# Designing a nanobody against a methyltransferase DNA-binding domain protein

The target is a methylated-DNA-[protein]-cysteine S-methyltransferase DNA binding domain-containing protein from Actinomycetota.

Target sequence, possibly one domain of the protein: MTPAPPGFHPHPDPTDLTPFQQAVVGVVTTLRKGEVATYAEVADDAGHPGAGQAVANVLRRVPDLPWWRVVPAGGRLYRTHAPTQAPLLRAEGVELTEDTTGRLHVDVG

Starting nanobody, numbered sequentially along the chain: QVQLVESGGGMVQPGGSLRLSCAASGFTFSSYVMSWVRRAPGKGPEWVSDISEDGSNIWYADSVKGRFTISRDNAKNTLYLQMNSLKPEDTALYYCARIDPRYPPPKIHWGQGTQVTVSS

Structure prediction before any mutation:
């Protein structure tokens, strides 16, 4: 089966997700076009302060989430993600800057 | 099956112009952010320009701003790059790229590329 088209798509049935996974999905899907949050902020809003790594794990496993709207502390994009995350953010009007090491940053207010 | 076919490359003198096309098939073209990416000899990929699904948001690398124009025709499933005031530094293999955002890190679907050579 070919993957669904890009952008938001129906998430897996919530009854198949753990309560933590459901909370993270709920928080992430509230992020609108052009909005960004850090992994830590998502974890806090999901009721699990300090669980930023666990948020990242949910984003890798649950398909069709707007994962590109979730960024590391300070807005510094992971080098492995940046080539593809940057176009997705730019398409939403998010401004990116490059630091002296070549890493891309999103301004996280 | 996703297919991206670039065309319109060639040899031009400095200051010349070329228009690249990328014909897309096998997916809903209008639902995807699209990019032009180039590889100069002996170098890694350089993102040149991005365009949103409906064309409303566009980005250019500093090295090409004011000289290159990205556009898309969603009715024809075609992405374009108008390249003006070409420089020897623009010599590269130019690829049309589709970002599949289903999972991080996303997959990139590339065409075979079209060669642009700028020399006197």
């Amino acid at each position: 089966m070919t993957p669904a088209p890009p952008g938001f798509h129906p998430h897996p049935d919530p009854t198949d997700l753990t309560p933590f996974q459901q909370a993270v999905v709920g928080v992430v899907t509230t992020l609108r076009k052009g909005e960004v949050a850090t992994y830590a902020e998502v974890a806090d809003d999901a009721g699990h302060p300090g669980a930023g790594q666990a948020v990242a794990n949910v984003l890798r496993r649950v398909p069709d989430l707007p994962w590109w709207r979730v960024v590391p502390a300070g807005g510094r994009l992971y080098r492995t993600h940046a080539p593809t995350q940057a176009p997705l953010l730019r398409a939403e009007g998010v401004e990116l800057t490059e630091d002296t090491t070549g890493r891309l940053h999103v301004d996280v207010g | 099956q996703v297919q991206l076919v670039e065309s319109g490359g060639g040899m031009v003198q400095p200051g010349g112009s070329l228009r690249l096309s990328c014909a897309a098939s096998g997916f809903t073209f209008s639902s995807y952010v699209m990019s032009w990416v180039r590889r100069a000899p002996g170098k890694g990929p350089e993102w040149v320009s991005d365009i949103s699904e409906d064309g409303s948001n566009i980005w250019y690398a500093d090295s090409v701003k004011g000289r290159f124009t990205i556009s898309r025709d969603n009715a024809k499933n075609t992405l374009y790059l108008q390249m003006n005031s070409l420089k020897p530094e623009d010599t590269a293999l130019y690829y049309c790229a589709r970002i599949d955002p289903r999972y991080p890190p996303p997959k990139i679907h590339w065409g075979q590329g079209t060669q642009v050579t700028v020399s006197s």

All structures and effects on binding described here are computed predictions, not measurements.

## 1. Position 105

Q: Does swapping P to Q at position 105, in the binder's CDR3 loop, confer improved recognition of the target?

A: Yes, predicted recognition improves, and this becomes the best design so far. P105 only grazes target T80 and H81, and Q105 has no lasting contact, so the benefit may be indirect. Binder I99 gains packing against target P87 as binder W47 loses it, and binder I108 reaches target P83.

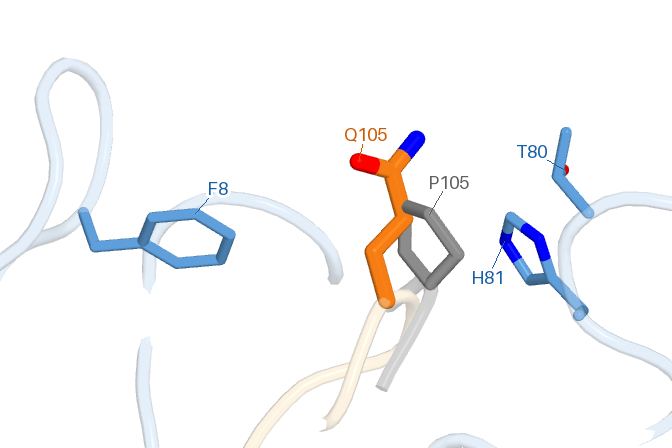
P to Q at position 105 near target F8, T80 and H81, with the old side chain gray, the new one orange and target residues blue. Here and below, any dashes link polar atoms that lie close in one sampled model; the description keeps to bonds found in a majority of the models.

## 2. Position 101

Q: Would the variant with Y replacing P at CDR3 position 101 be a stronger or weaker candidate for binding?

A: Much weaker, the prediction suggests, and the swap is dropped. P101 rests against target W68 and L88, while its backbone hydrogen-bonds to target W67. With tyrosine, the binder cannot be placed reliably. This spot probably needs proline's compact ring or its constraint on the backbone.

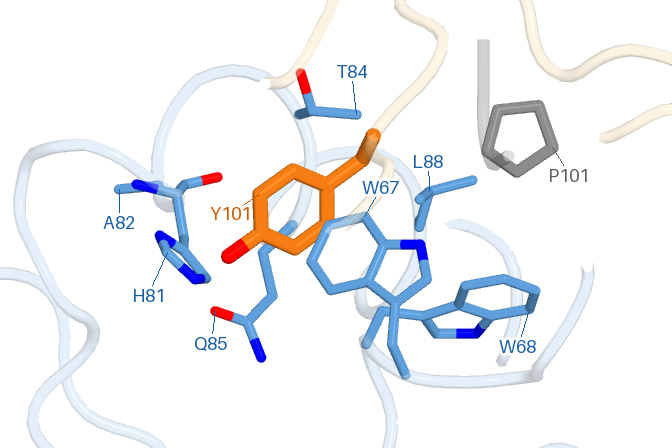
P to Y at position 101, overlaid on the earlier pose near target W67, W68 and L88.

## 3. Position 103

Q: If Y to G at position 103 in CDR3 were made, would you call the result a stronger or weaker binder?

A: Weaker, as modelled, so tyrosine stays. Y103 lies against target P63 and makes a backbone hydrogen bond to target W67. Glycine keeps neither contact and the binder shifts, suggesting that the ring helps to seat the loop.

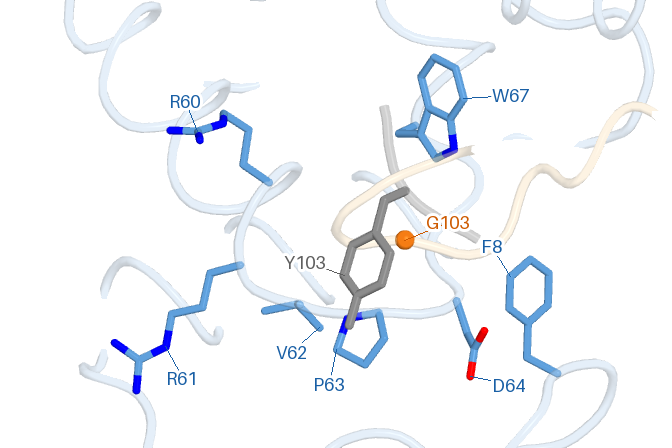
Y to G at position 103, near target P63, D64 and W67.

## 4. Positions 103 and 104

Q: Do Y to L at position 103 and P to I at position 104 together improve recognition?

A: No, predicted recognition worsens sharply, and neither is kept. Binder Y103 meets target P63, and binder P104 meets target L59, R60, W67 and H81. The candidate has no dependable bound arrangement. Hydrophobic character alone seems insufficient, though either swap could be responsible.

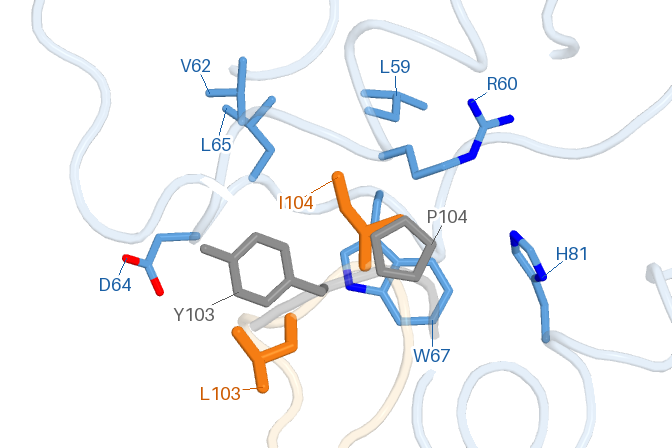
Y to L at position 103 and P to I at position 104, overlaid on the earlier pose near target L59, R60 and W67.

## 5. Position 100

Q: Would D to Y at position 100 in CDR3 give a stronger or weaker candidate?

A: Far weaker in the prediction, so aspartate stays. Both residues merely brush target T84, but their neighbors rearrange. Binder R102 loses packing against target P63 and D64 and its backbone hydrogen bond with D64, while binder Y103 moves onto target L59, R60 and W67. D100 may matter by supporting the loop's shape.

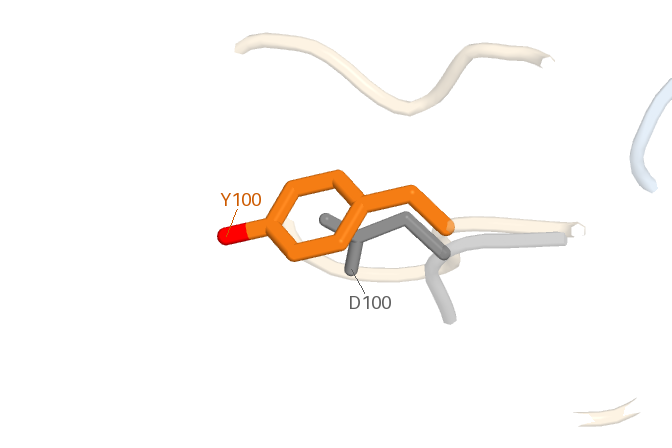
D to Y at position 100, with no target residue near enough to show.

## 6. Positions 104 and 105

Q: With P to F at position 104 and Q to P at position 105, would you call the binder stronger or weaker?

A: Stronger, as computed, and both swaps enter the best design so far. F104 meets the same target residues as proline did, L59, R60, W67 and H81, while neither residue at 105 holds a steady contact. The larger aromatic ring plausibly fills this patch better, but the candidate does not separate the two swaps.

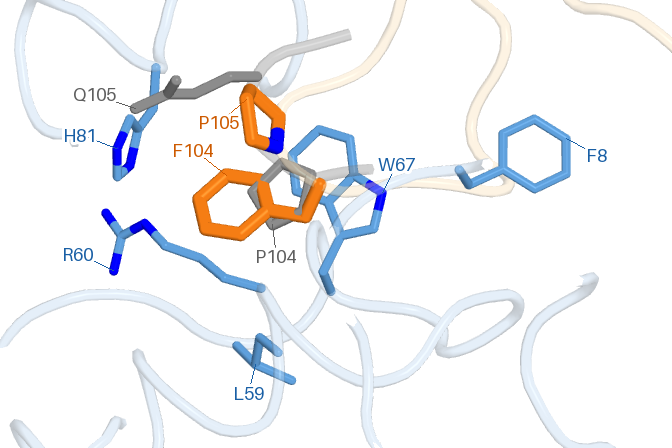
P to F at position 104 and Q to P at position 105, near target L59, R60, W67 and H81.

## 7. Position 53

Q: Does E to Q at position 53, in CDR2, confer improved recognition?

A: No; predicted recognition is essentially unaffected, and glutamate stays. Either side chain just skims target A91, so the negative charge appears to matter little here.

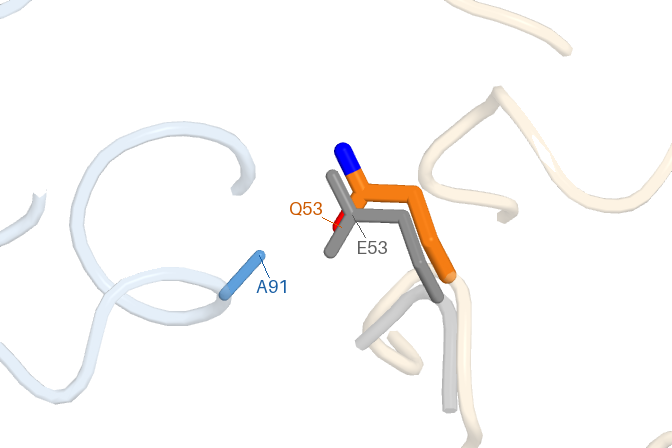
E to Q at position 53, beside target A91.

## 8. Positions 59 and 102

Q: Would W to Y at position 59 in CDR2, with R to H at position 102 in CDR3, make a stronger or weaker candidate?

A: Neither; it is predicted to be about equivalent and is set aside. Y59 packs against target R90 as tryptophan does. H102 keeps arginine's backbone hydrogen bond with target D64, adds another hydrogen bond to it, and packs against target P63 and D64. Meanwhile, binder P101 loses its packing with target L88, so gains and losses may cancel.

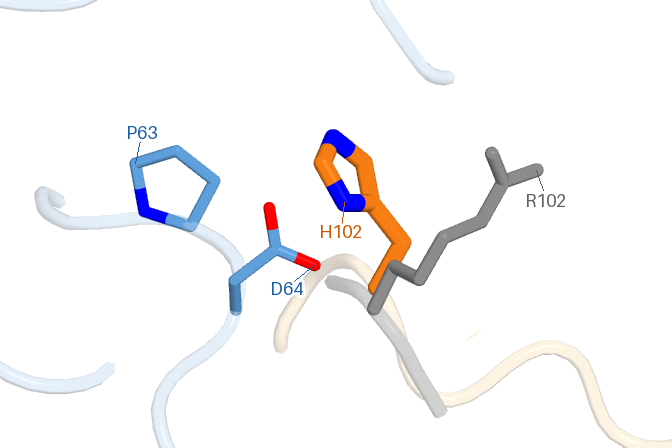
R to H at position 102, beside target P63 and D64.

## 9. Position 106

Q: If P to G at position 106 in CDR3 were made, would you expect a stronger or weaker binder?

A: Stronger, by prediction, making this the best design so far. Proline presses against target W67 and T84, which glycine hardly touches. However, binder P105 now packs against target H81 and makes a backbone hydrogen bond to target T84, and binder I108 regains target P83. Glycine's small size or flexibility probably lets its neighbors settle closer.

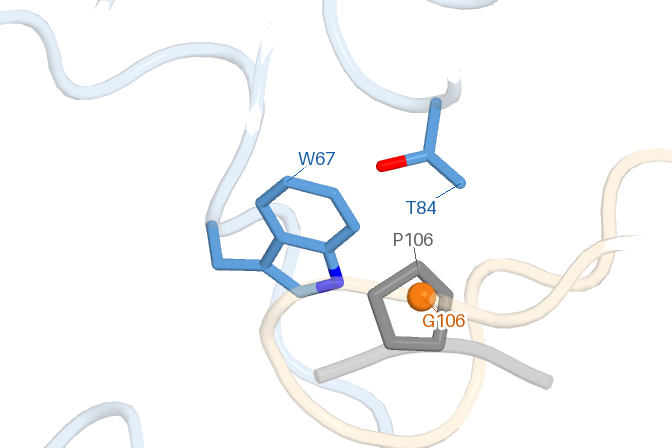
P to G at position 106, beside target W67 and T84.

## 10. Position 106

Q: Does G to V at position 106 improve recognition of the target?

A: No, modelled recognition worsens greatly, and glycine stays. Valine restores packing against target W67 and T84, but binder P105 loses target H81 and its hydrogen bond to T84. As with proline, a side chain here seems to cost its neighbor more than it contributes.

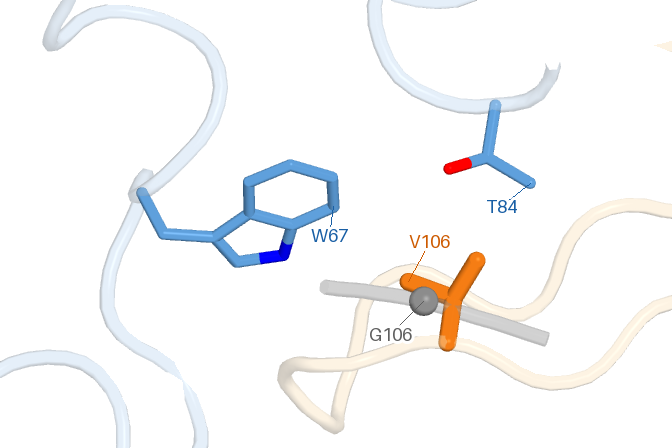
G to V at position 106, beside target W67 and T84.

## 11. Positions 50 and 106

Q: Would D to S at position 50 in CDR2, with G to E at position 106, give a stronger or weaker candidate?

A: Far weaker, as computed, and both are discarded. S50 still touches target P87 but loses aspartate's salt bridge with target R90. E106 forms a new one with target R60, yet the binder shifts, and its V33 and S52 lose their packing with target A91. The lost charge, the added bulk or both could be responsible.

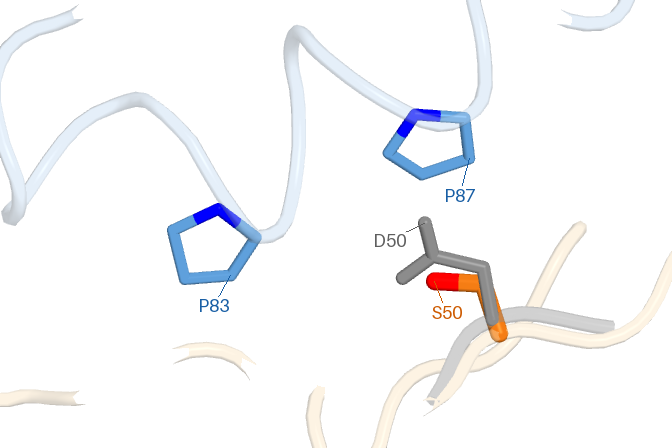
D to S at position 50 near target P83 and P87, with the old binder overlaid on the new pose.

## 12. Position 102

Q: After R to K at position 102, would you call the binder stronger or weaker?

A: Neither; predicted binding is comparable, and arginine stays. Lysine preserves both the salt bridge and the backbone hydrogen bond with target D64. It gives up arginine's packing against that residue, apparently at little cost.

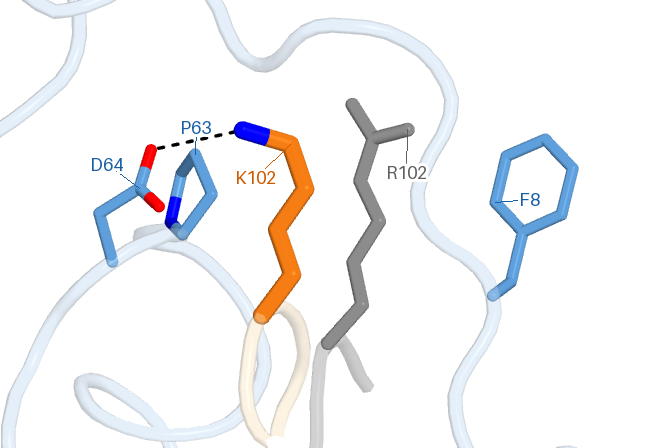
R to K at position 102, near target F8, P63 and D64.

## 13. Position 104

Q: Does F to Y at position 104 confer improved recognition?

A: No; computed recognition is about the same, so phenylalanine stays. Tyrosine keeps the packing against target L59, R60, W67 and H81 and adds hydrogen bonds to target Y39 and H81. These may only repay the cost of taking its hydroxyl out of water.

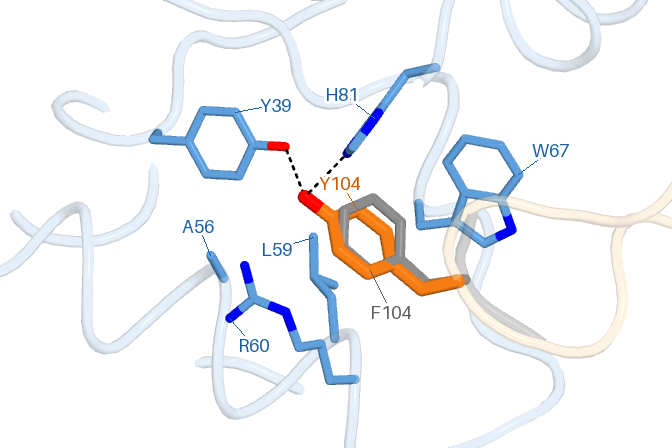
F to Y at position 104, among target Y39, L59, R60, W67 and H81.

## 14. Position 59

Q: Would W to Q at position 59 make a stronger or weaker candidate?

A: Neither; it seems equivalent in the prediction and is not adopted. Glutamine still lies against target R90 and adds hydrogen bonds to the backbone of target R90 and V94. An aromatic ring appears unnecessary here.

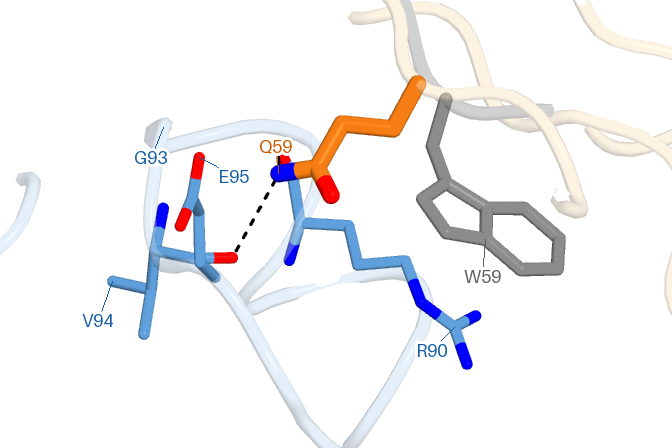
W to Q at position 59, near target R90 and V94.

## 15. Position 108

Q: If I to F at position 108 in CDR3 were made, would you call the result stronger or weaker?

A: Much weaker, as modelled, so isoleucine stays. Both residues pack against target P83 and T84. Binder W47 trades target P83 for R90, but it does so harmlessly in the previous candidate too. The contacts do not explain this drop.

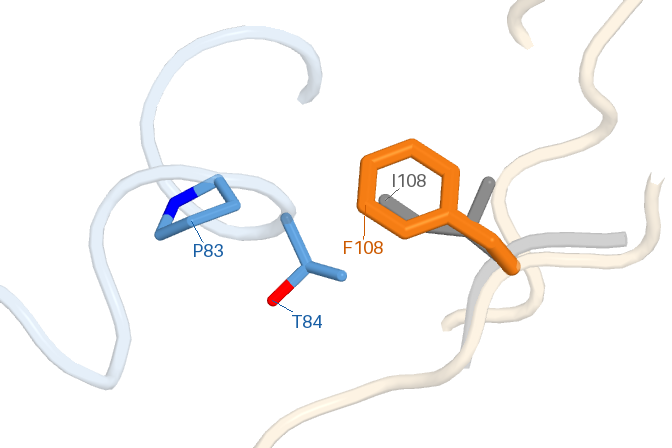
I to F at position 108, beside target P83 and T84.

## 16. Positions 102 and 104

Q: Do R to S at position 102 and F to P at position 104 improve recognition?

A: No, predicted recognition worsens, and neither is kept. S102 loses arginine's contacts with target D64, including the salt bridge, and only grazes target W67. P104 has no steady hold on the patch that phenylalanine covers. Either loss could account for the decline.

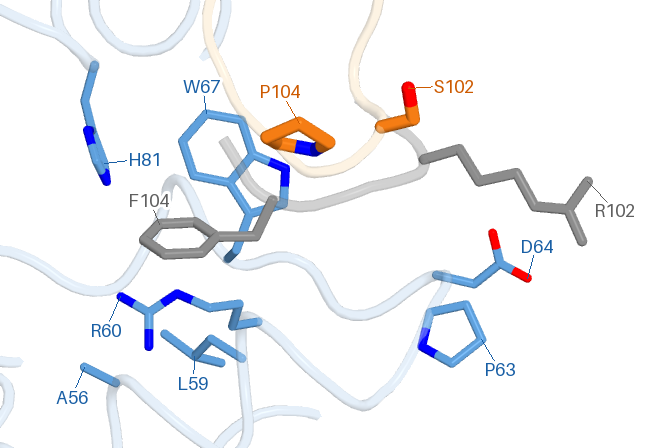
R to S at position 102 and F to P at position 104, near target L59, R60, D64 and W67.

## 17. Positions 103 and 106

Q: Would Y to F at position 103, with G to L at position 106, give a stronger or weaker candidate?

A: Far weaker, the prediction indicates, and both are dropped. Beforehand, Y103 leans on target P63 and G106 skims target W67 and T84; afterward, no reliable placement emerges. Crowding by leucine would fit the valine result, but the lost tyrosine hydroxyl cannot be ruled out.

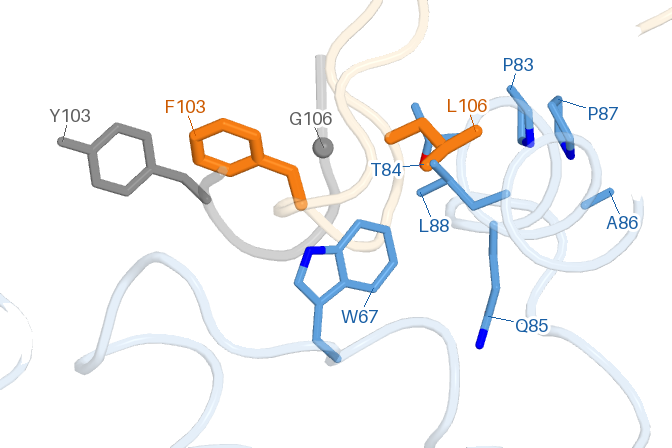
Y to F at position 103 and G to L at position 106, overlaid on the earlier pose near target W67, P83 and T84.

## 18. Position 59

Q: With W to E at position 59, would you call the binder stronger or weaker?

A: Neither; expected binding is comparable, and tryptophan stays. Glutamate packs against target R90 as tryptophan does, but no salt bridge appears despite their opposite charges.

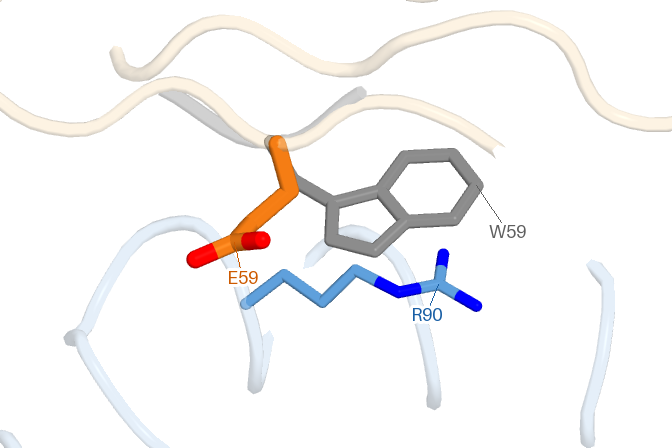
W to E at position 59, beside target R90.

## What this target wants from a binder

The best design overall is candidate 9, predicted to bind far better than the start. It carries P to F at position 104 and P to G at position 106, with position 105 back at its original proline.

Final sequence: QVQLVESGGGMVQPGGSLRLSCAASGFTFSSYVMSWVRRAPGKGPEWVSDISEDGSNIWYADSVKGRFTISRDNAKNTLYLQMNSLKPEDTALYYCARIDPRYFPGKIHWGQGTQVTVSS

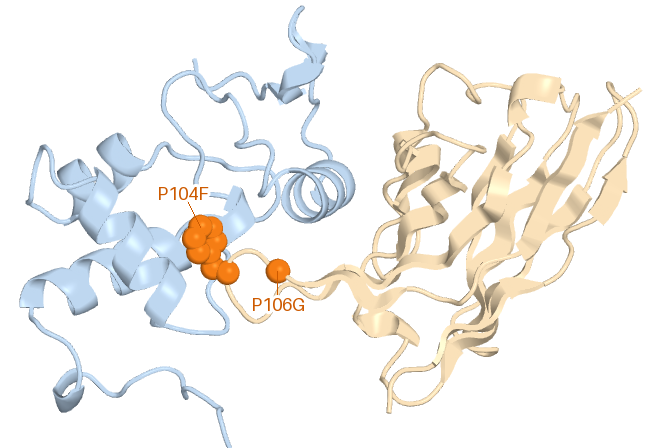
The final complex, with the target pale blue, the binder pale orange and side chains that differ from the start as orange spheres.

The predictions favor a CDR3 that fits closely around target W67. They favor compact P101 against target W68 and L88, Y103 against target P63, and an aromatic F or Y at 104 against target L59, R60, W67 and H81. Position 102 suits a partner for target D64, such as R, K or possibly H. Glycine at 106 appears to let binder P105 reach target H81 and T84.

Along the target helix from P83 to A91, binder V33, W47, I99 and I108 supply hydrophobic packing. Binder D50 pairs with target R90, and binder S52 and N57 meet target A91, though most of these positions are not varied alone. Binder positions 53 and 59 tolerate the swaps tried without gaining from them.

The predictions disfavor tyrosine at 100 or 101, glycine at 103, bulk at 106 and phenylalanine at 108. They appear to reward the fit of the whole loop more than extra hydrogen bonds from a single side chain.